Side chains at the interface of a minibinder and PAI 1

A tryptophan stands in a loop between two helices of protease synthase and sporulation negative regulatory protein PAI 1, from Enterobacterales. It belongs to a site rich in aromatic residues, the target for the variants of a 77-residue minibinder compared here. All structures are computed, and every effect on binding is an estimate that no experiment has tested.

Target sequence: MFTVRQATLADAALVSDIGIRTYQAHFGELWRYPAELAAFLAQNFSMPVVSQTLQDPAVCWLLCHKAERLIGYARLNLDSLLAPTQTRGAELQKIYFLPGYAGSGYGQRLFEQVQQRAIDRRQKTLWLEVLQRNTDAQRFYRRQGLQICGETCYTSAQGSIGIWYMSKTL

Starting binder: MTKKELMKKFLKEMLELQREFIEKNGLDEESLAKEFIEYFEKKEDEVETEEEIENLLFTFFFEFVKRNGVEYKGPRQ

The tryptophan is the target's W31. The binder approaches the site with helix 1, helix 3 and a C-terminal loop. Each trial mutates the best binder so far, called the incumbent, and is judged against it.

1. Changing E to Y at position 13 and P to M at position 75 leaves predicted binding about the same. In binder helix 1, E13 grazes target Y33, whereas Y13 finds no lasting partner. In the binder's loop, M75 keeps proline's backbone hydrogen bond to target Y23 and its contacts with F27, L30 and W31, but loses target Y154. A flexible nonpolar chain seems an adequate substitute, and the start remains the incumbent.

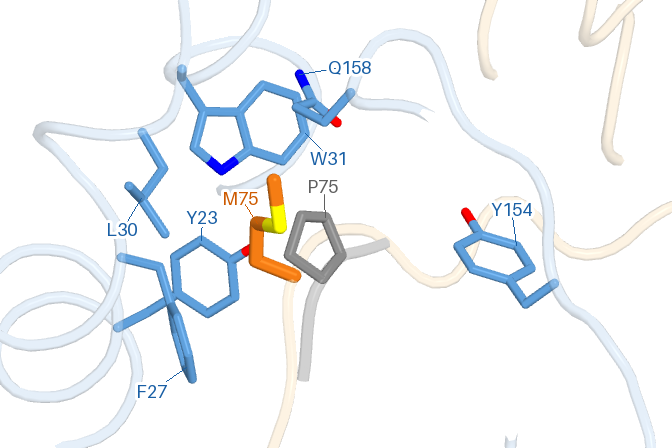
P to M at position 75, with the old side chain gray, the new one orange, and target Y23, F27, L30, W31, Y154 and Q158 blue. Only one of the repeated predictions is pictured each time, with dashes for its possible hydrogen bonds; the discussion ignores those that don't recur across predictions.

2. With E to D at position 54, the design is expected to be a far weaker binder. E54, in binder helix 3, only brushes target A35, yet the variant cannot be placed reliably on the target. Aspartate keeps the charge but is shorter and less suited to helices, which may matter; the contacts do not explain so large a loss.

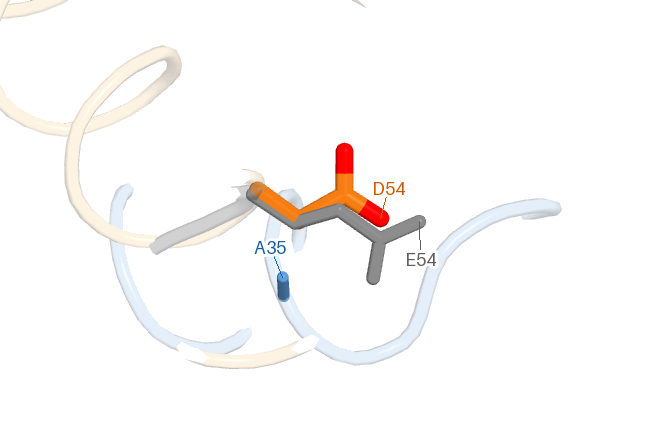
E to D at position 54 beside target A35, with the variant laid onto the incumbent's pose.

3. F to Y at position 58, together with P to L at position 75, comes out level in the prediction. Y58, in binder helix 3, still lies against target A35 and E36 but loses Y33. Binder L75 holds target Y23, F27 and L30 while giving up W31 and Y154, and binder F62 also parts from W31. The thinner contacts carry no evident cost, but neither mutation is kept.

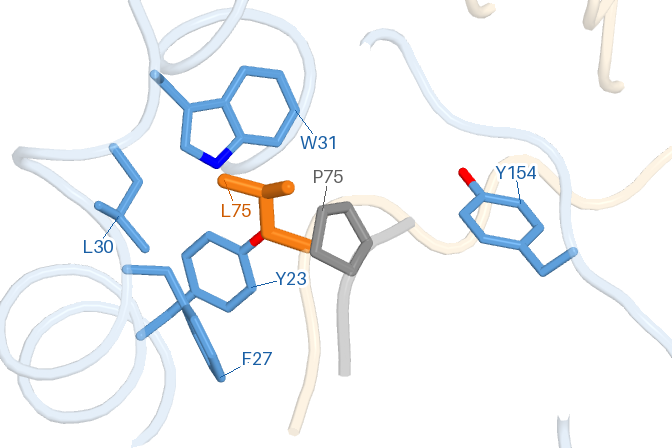
P to L at position 75 among target Y23, F27, L30, W31 and Y154.

4. P to Y at position 75 is predicted to improve binding greatly. Binder Y75 retains the backbone bond to target Y23 and the contacts with F27, L30 and W31. It trades target Y154 for Q158 and forms hydrogen bonds to Q158 and the backbone of L30. Elsewhere, binder K24 meets target T155, binder R76 bonds to the backbone of target E129, and binder F62 leaves target Q43. A broad, rigid ring probably fills this aromatic patch better than proline, methionine or leucine. This variant becomes the incumbent.

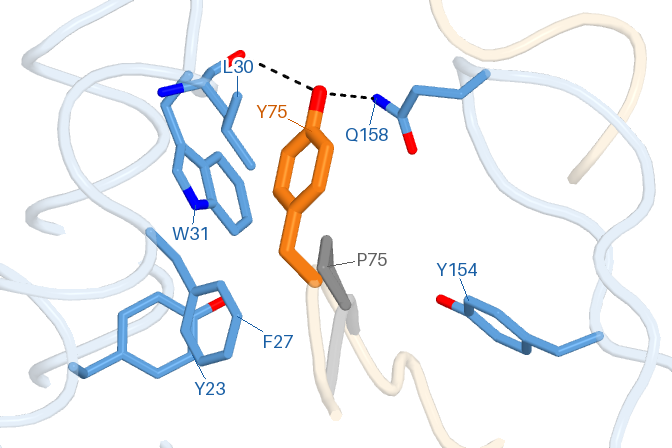
P to Y at position 75 among target Y23, F27, L30, W31, Y154 and Q158.

5. The pairing of S to E at position 31 with N to L at position 55 outperforms the incumbent in silico. Position 31, in binder helix 2, has no stable target contact before or after. In helix 3, N55 skims target A35, while L55 rests on target A38 and A39. Alanine methyl groups suit a nonpolar partner, so leucine is the likelier contributor, although it is not tested alone. Both mutations are carried forward.

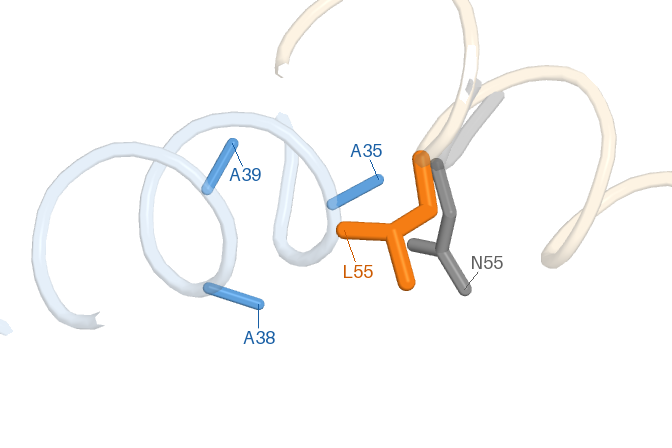
N to L at position 55 beside target A35, A38 and A39.

6. F to D at position 21 and K to T at position 73 are expected to reduce affinity sharply. In the incumbent, binder F21 lightly touches target Y154 and T155, while binder K73 forms a salt bridge with target E129 and lies along Y154, bonding to it through the backbone. The variant has no dependable binding pose. Threonine cannot replace the positive charge, and aspartate puts an acid where helix 1 had a hydrophobic ring; either could be responsible.

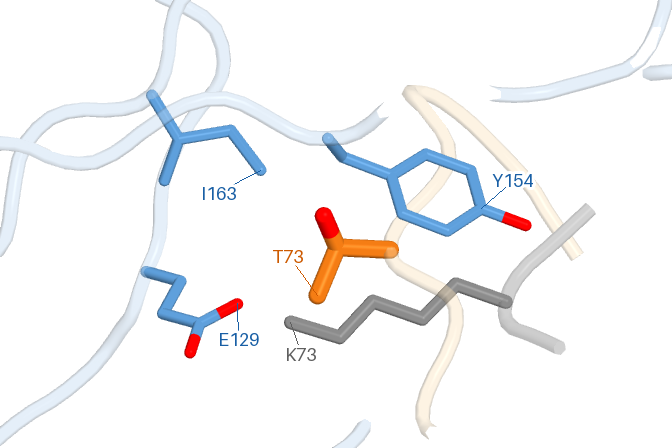
K to T at position 73 near target E129, Y154 and I163, with the variant laid onto the incumbent's pose.

7. F to Y at position 62 comes out behind in the prediction. F62, in binder helix 3, sits against target E36, A39 and F40, with a backbone hydrogen bond to Q43. Y62 touches target A39, F40 and Q43 but loses that bond and the E36 contact, while binder F21 settles against target Y154. The added hydroxyl may shift the ring from its preferred seat.

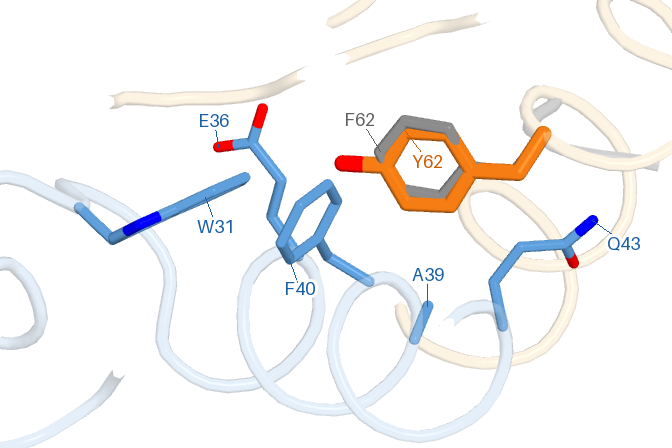
F to Y at position 62 among target W31, E36, A39, F40 and Q43.

8. A variant with E to W at position 54 and R to V at position 76 underperforms badly in silico. Binder R76 pairs its charge with target E129, bonds to that residue's backbone and leans on L131. The variant docks differently, with V76 against target H26 and Y96, and W54 at target R69 and L70 instead of near Y33 and A35. Losing the salt bridge is a plausible cause, but trial 2 shows that position 54 is sensitive by itself.

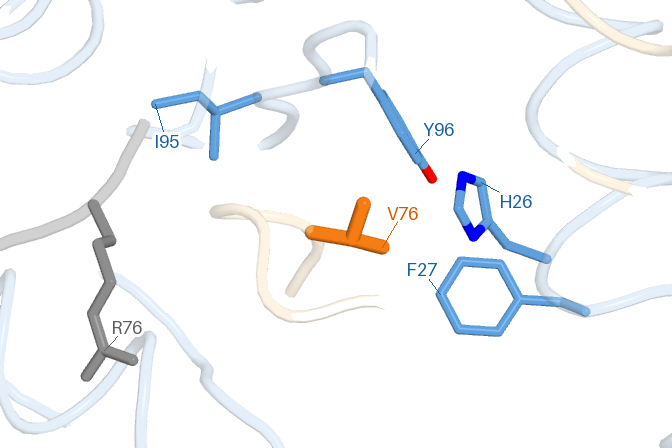
R to V at position 76 near target H26, F27, I95 and Y96, with the old binder laid onto the new pose.

9. L to H at position 17 and K to A at position 24, both in helix 1, are expected to enhance affinity. Like leucine, H17 lies against target Y33 and A157, and it adds a hydrogen bond to target E36. A24 still reaches target T155, though binder E20 no longer does, and binder L55 loses target A38. A ring that can both pack and donate a hydrogen bond may explain the gain, but the two effects cannot be separated. Both mutations enter the incumbent.

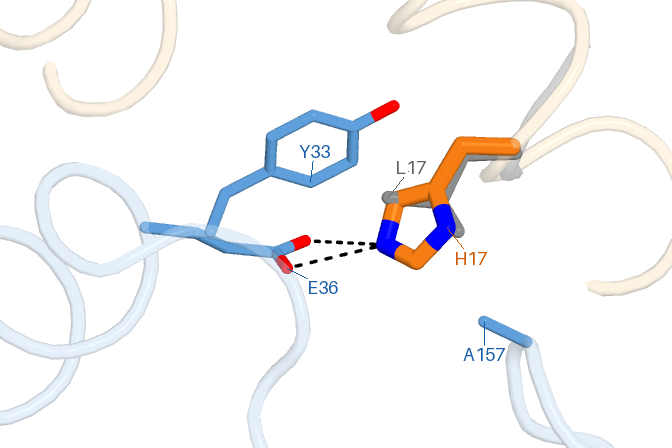
L to H at position 17 with target Y33, E36 and A157.

10. F to L at position 58, with V to K at position 70, is predicted to impair binding severely. Binder F58 covers target Y33, A35 and E36, whereas V70, in the binder's loop, makes no persistent target contact. No convincing complex emerges for the variant. Suspicion falls on the lost ring, though a new charge in the loop could contribute.

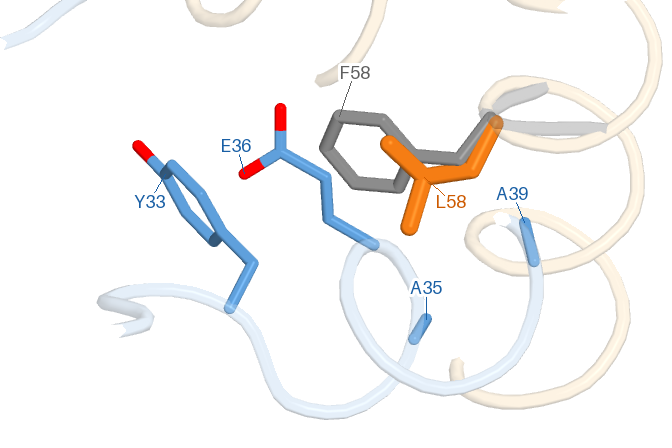
F to L at position 58 near target Y33, A35, E36 and A39, with the variant laid onto the incumbent's pose.

11. Predicted affinity hardly moves with K to E at position 4 and F to Y at position 58. Binder position 4 stays out of the interface with either charge. Y58 preserves the contacts with target Y33, A35 and E36, and binder L55 regains target A38. As in trial 3, position 58 appears to accept a hydroxyl on its ring. The incumbent stands.

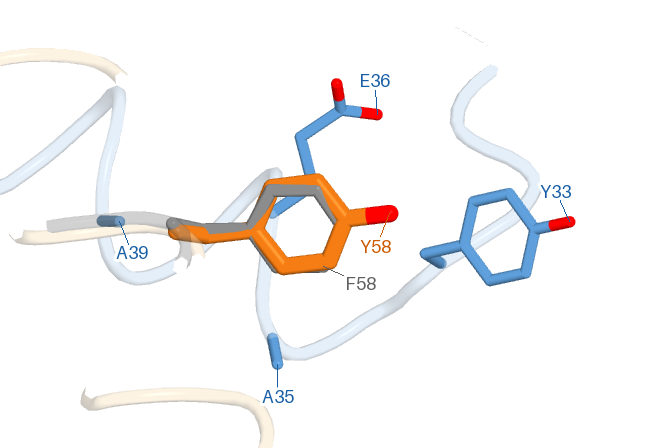
F to Y at position 58 beside target Y33, A35, E36 and A39.

12. Y to F at position 72 and Y to F at position 75 roughly tie with the incumbent in silico. Binder F72 keeps target F40 and adds W31. Binder F75 loses the hydrogen bond to the backbone of target L30 but retains its other contacts. Meanwhile binder L55 picks up target A38, and binder H17 loses target A157. The benefit of Y75 therefore seems to come mostly from its ring. Neither mutation is adopted.

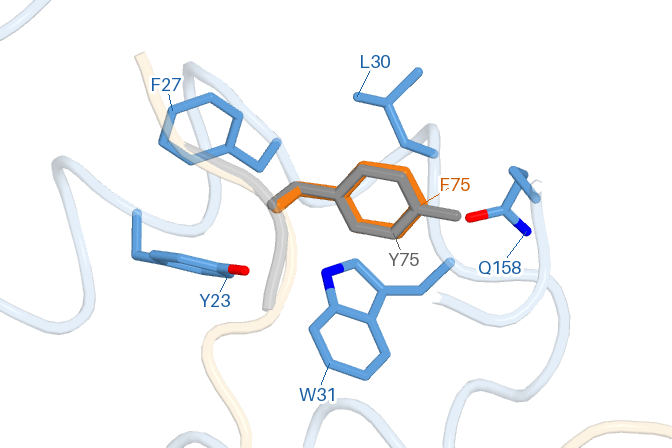
Y to F at position 75 among target Y23, F27, L30, W31 and Q158.

13. After K to R at position 66 and G to I at position 74, the design is expected to be a weaker binder. R66, in binder helix 3, engages target Q43 more closely than lysine does. In the loop, I74 exchanges glycine's backbone bond to target Y154 for contacts with target Y23, F40, N44 and F45. Binder Y75 then loses target W31 and its bonds to Y23 and L30, meeting Y96 and L131 instead. A branched side chain probably reroutes the loop, so that new contacts displace more useful ones, though R66 may share the blame.

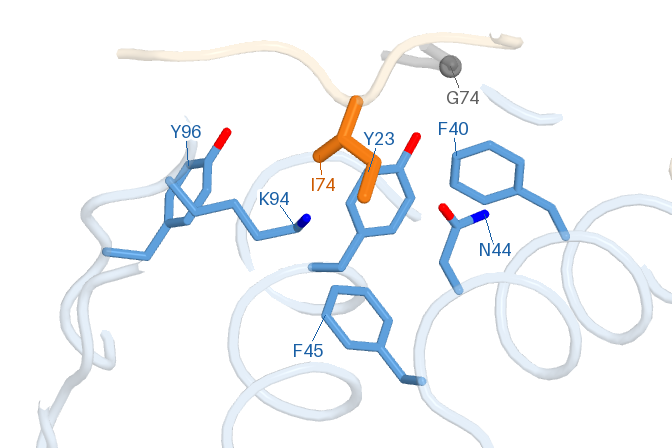
G to I at position 74 near target Y23, F40, N44 and F45, with the old binder laid onto the new pose.

14. Y to S at position 75 and Q to Y at position 77 come out behind in the prediction. Binder S75 keeps the backbone bond to target Y23 and touches L30 and W31, but loses F27, Q158 and the bond to L30. Binder residue 77 leaves target Y96 for F27 and a backbone bond to R133. Serine seems too small for the patch, and a ring at the terminus apparently does not make up for it.

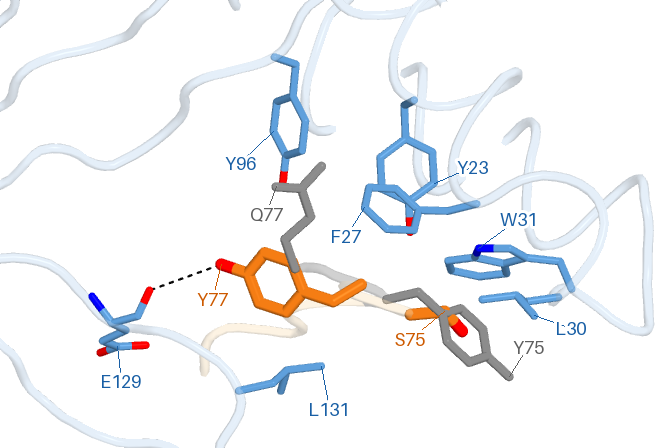
Y to S at position 75 and Q to Y at position 77, with target Y23, F27, L30, W31 and Y96.

15. T to M at position 59, combined with F to H at position 62, is expected to reduce affinity greatly. In binder helix 3, M59 extends a glancing contact with target A39 into fuller contact with A39 and A42. H62 touches target A39, F40 and Q43 but loses W31 and E36, which binder Y72 now meets. Taken with trial 7, this suggests that position 62 needs a nonpolar ring, although methionine's part is unresolved.

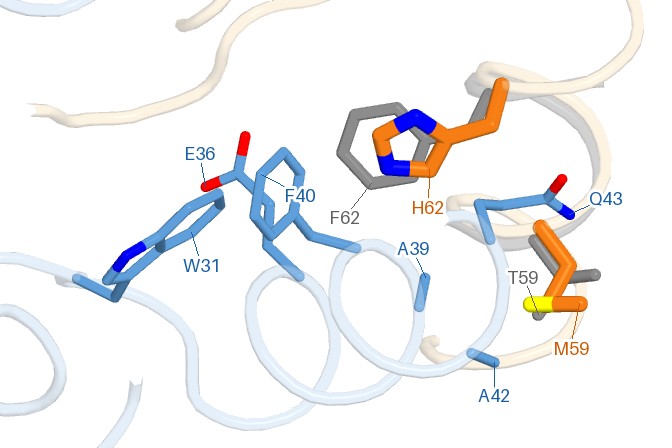
T to M at position 59 and F to H at position 62, with target W31, E36, A39, F40, A42 and Q43.

16. E to D at position 13 and F to K at position 58 underperform by a wide margin in silico. Binder E13 only just reaches target Y33, while binder F58 spans Y33, A35 and E36. The variant's placement is too uncertain to give contacts. Lysine probably cannot stand in for a flat ring, even beside an acidic residue, and aspartate may also weaken helix 1.

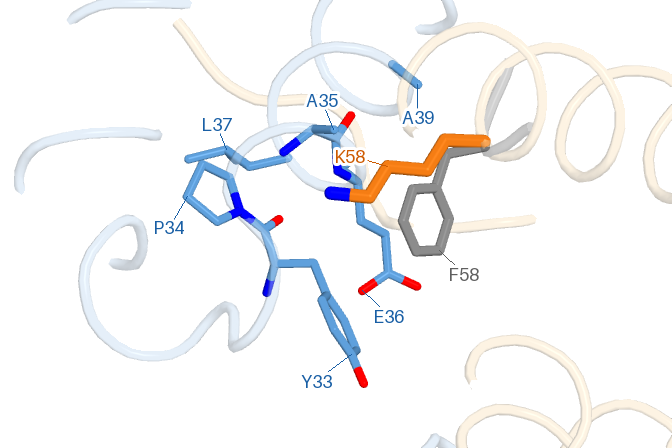
F to K at position 58 near target Y33, A35, E36 and A39, with the variant laid onto the incumbent's pose.

17. H to W at position 17 makes little difference to predicted binding. Binder W17 keeps target Y33 and A157 and the hydrogen bond to E36, and also reaches target R32. Both rings offer an NH donor, which may be why they are interchangeable here. The incumbent keeps histidine.

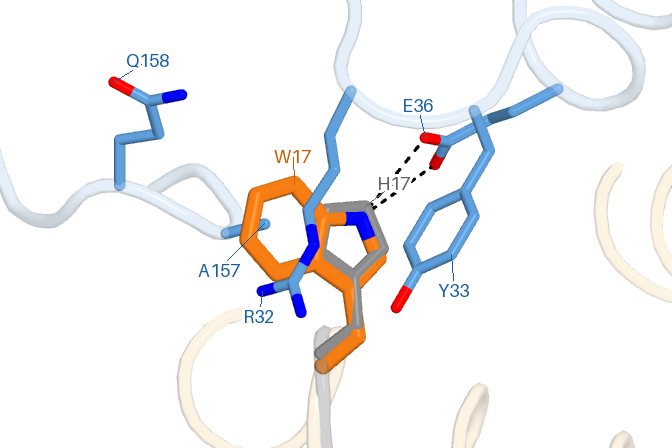
H to W at position 17 with target R32, Y33, E36, A157 and Q158.

18. On its own, F to L at position 58 comes out far behind in the prediction. Binder L58 stays on target A35 and E36 but loses Y33. Binder E54 closes on target A35, and binder G74 loses its backbone bond to target Y154. This mutation alone could thus account for trial 10. Since tyrosine is tolerated even without the Y33 contact in trial 3, the requirement appears to be aromatic shape more than any single contact.

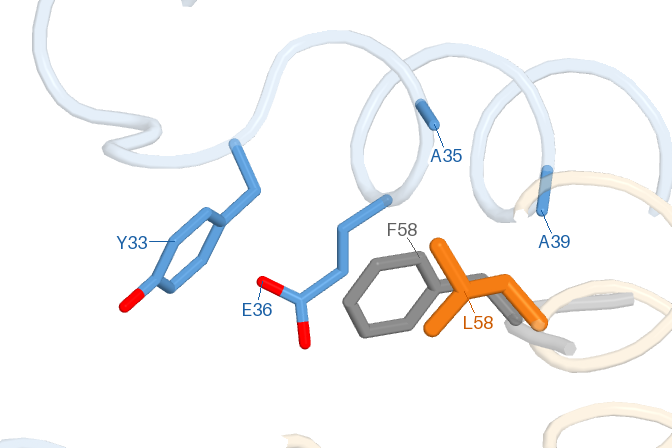
F to L at position 58 beside target Y33, A35, E36 and A39.

The best design overall is the incumbent from trial 9, which is expected to be a far stronger binder than the start. It differs by H17, A24, E31, L55 and Y75.

Final binder: MTKKELMKKFLKEMLEHQREFIEANGLDEEELAKEFIEYFEKKEDEVETEEEIELLLFTFFFEFVKRNGVEYKGYRQ

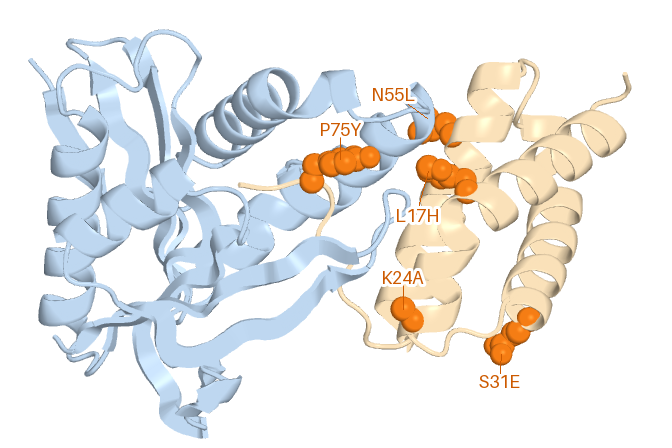
The whole final complex, with the target pale blue, the binder pale orange, and side chains that differ from the start as orange spheres.

The predictions favor a binder that brings aromatic rings to the surface around target W31 and Y33. Binder positions 58 and 75 take phenylalanine or tyrosine, while position 62 does best with phenylalanine. On less direct evidence, they favor a hydrogen-bonding ring at position 17, which joins binder Q18 in bonding to target E36, and a nonpolar side chain at position 55 facing target A39. The preferred binder loop keeps a ring at 72 against target F40, glycine at 74, and positive charges at 73 and 76 for target E129.

The clearest things to avoid in the binder are leucine at 58, tyrosine at 62 and aspartate at 54, each predicted to impair binding by itself. Paired mutations also argue against aspartate at 21, lysine at 58, histidine at 62, bulk at 74, serine at 75, and removing either positive charge from the loop.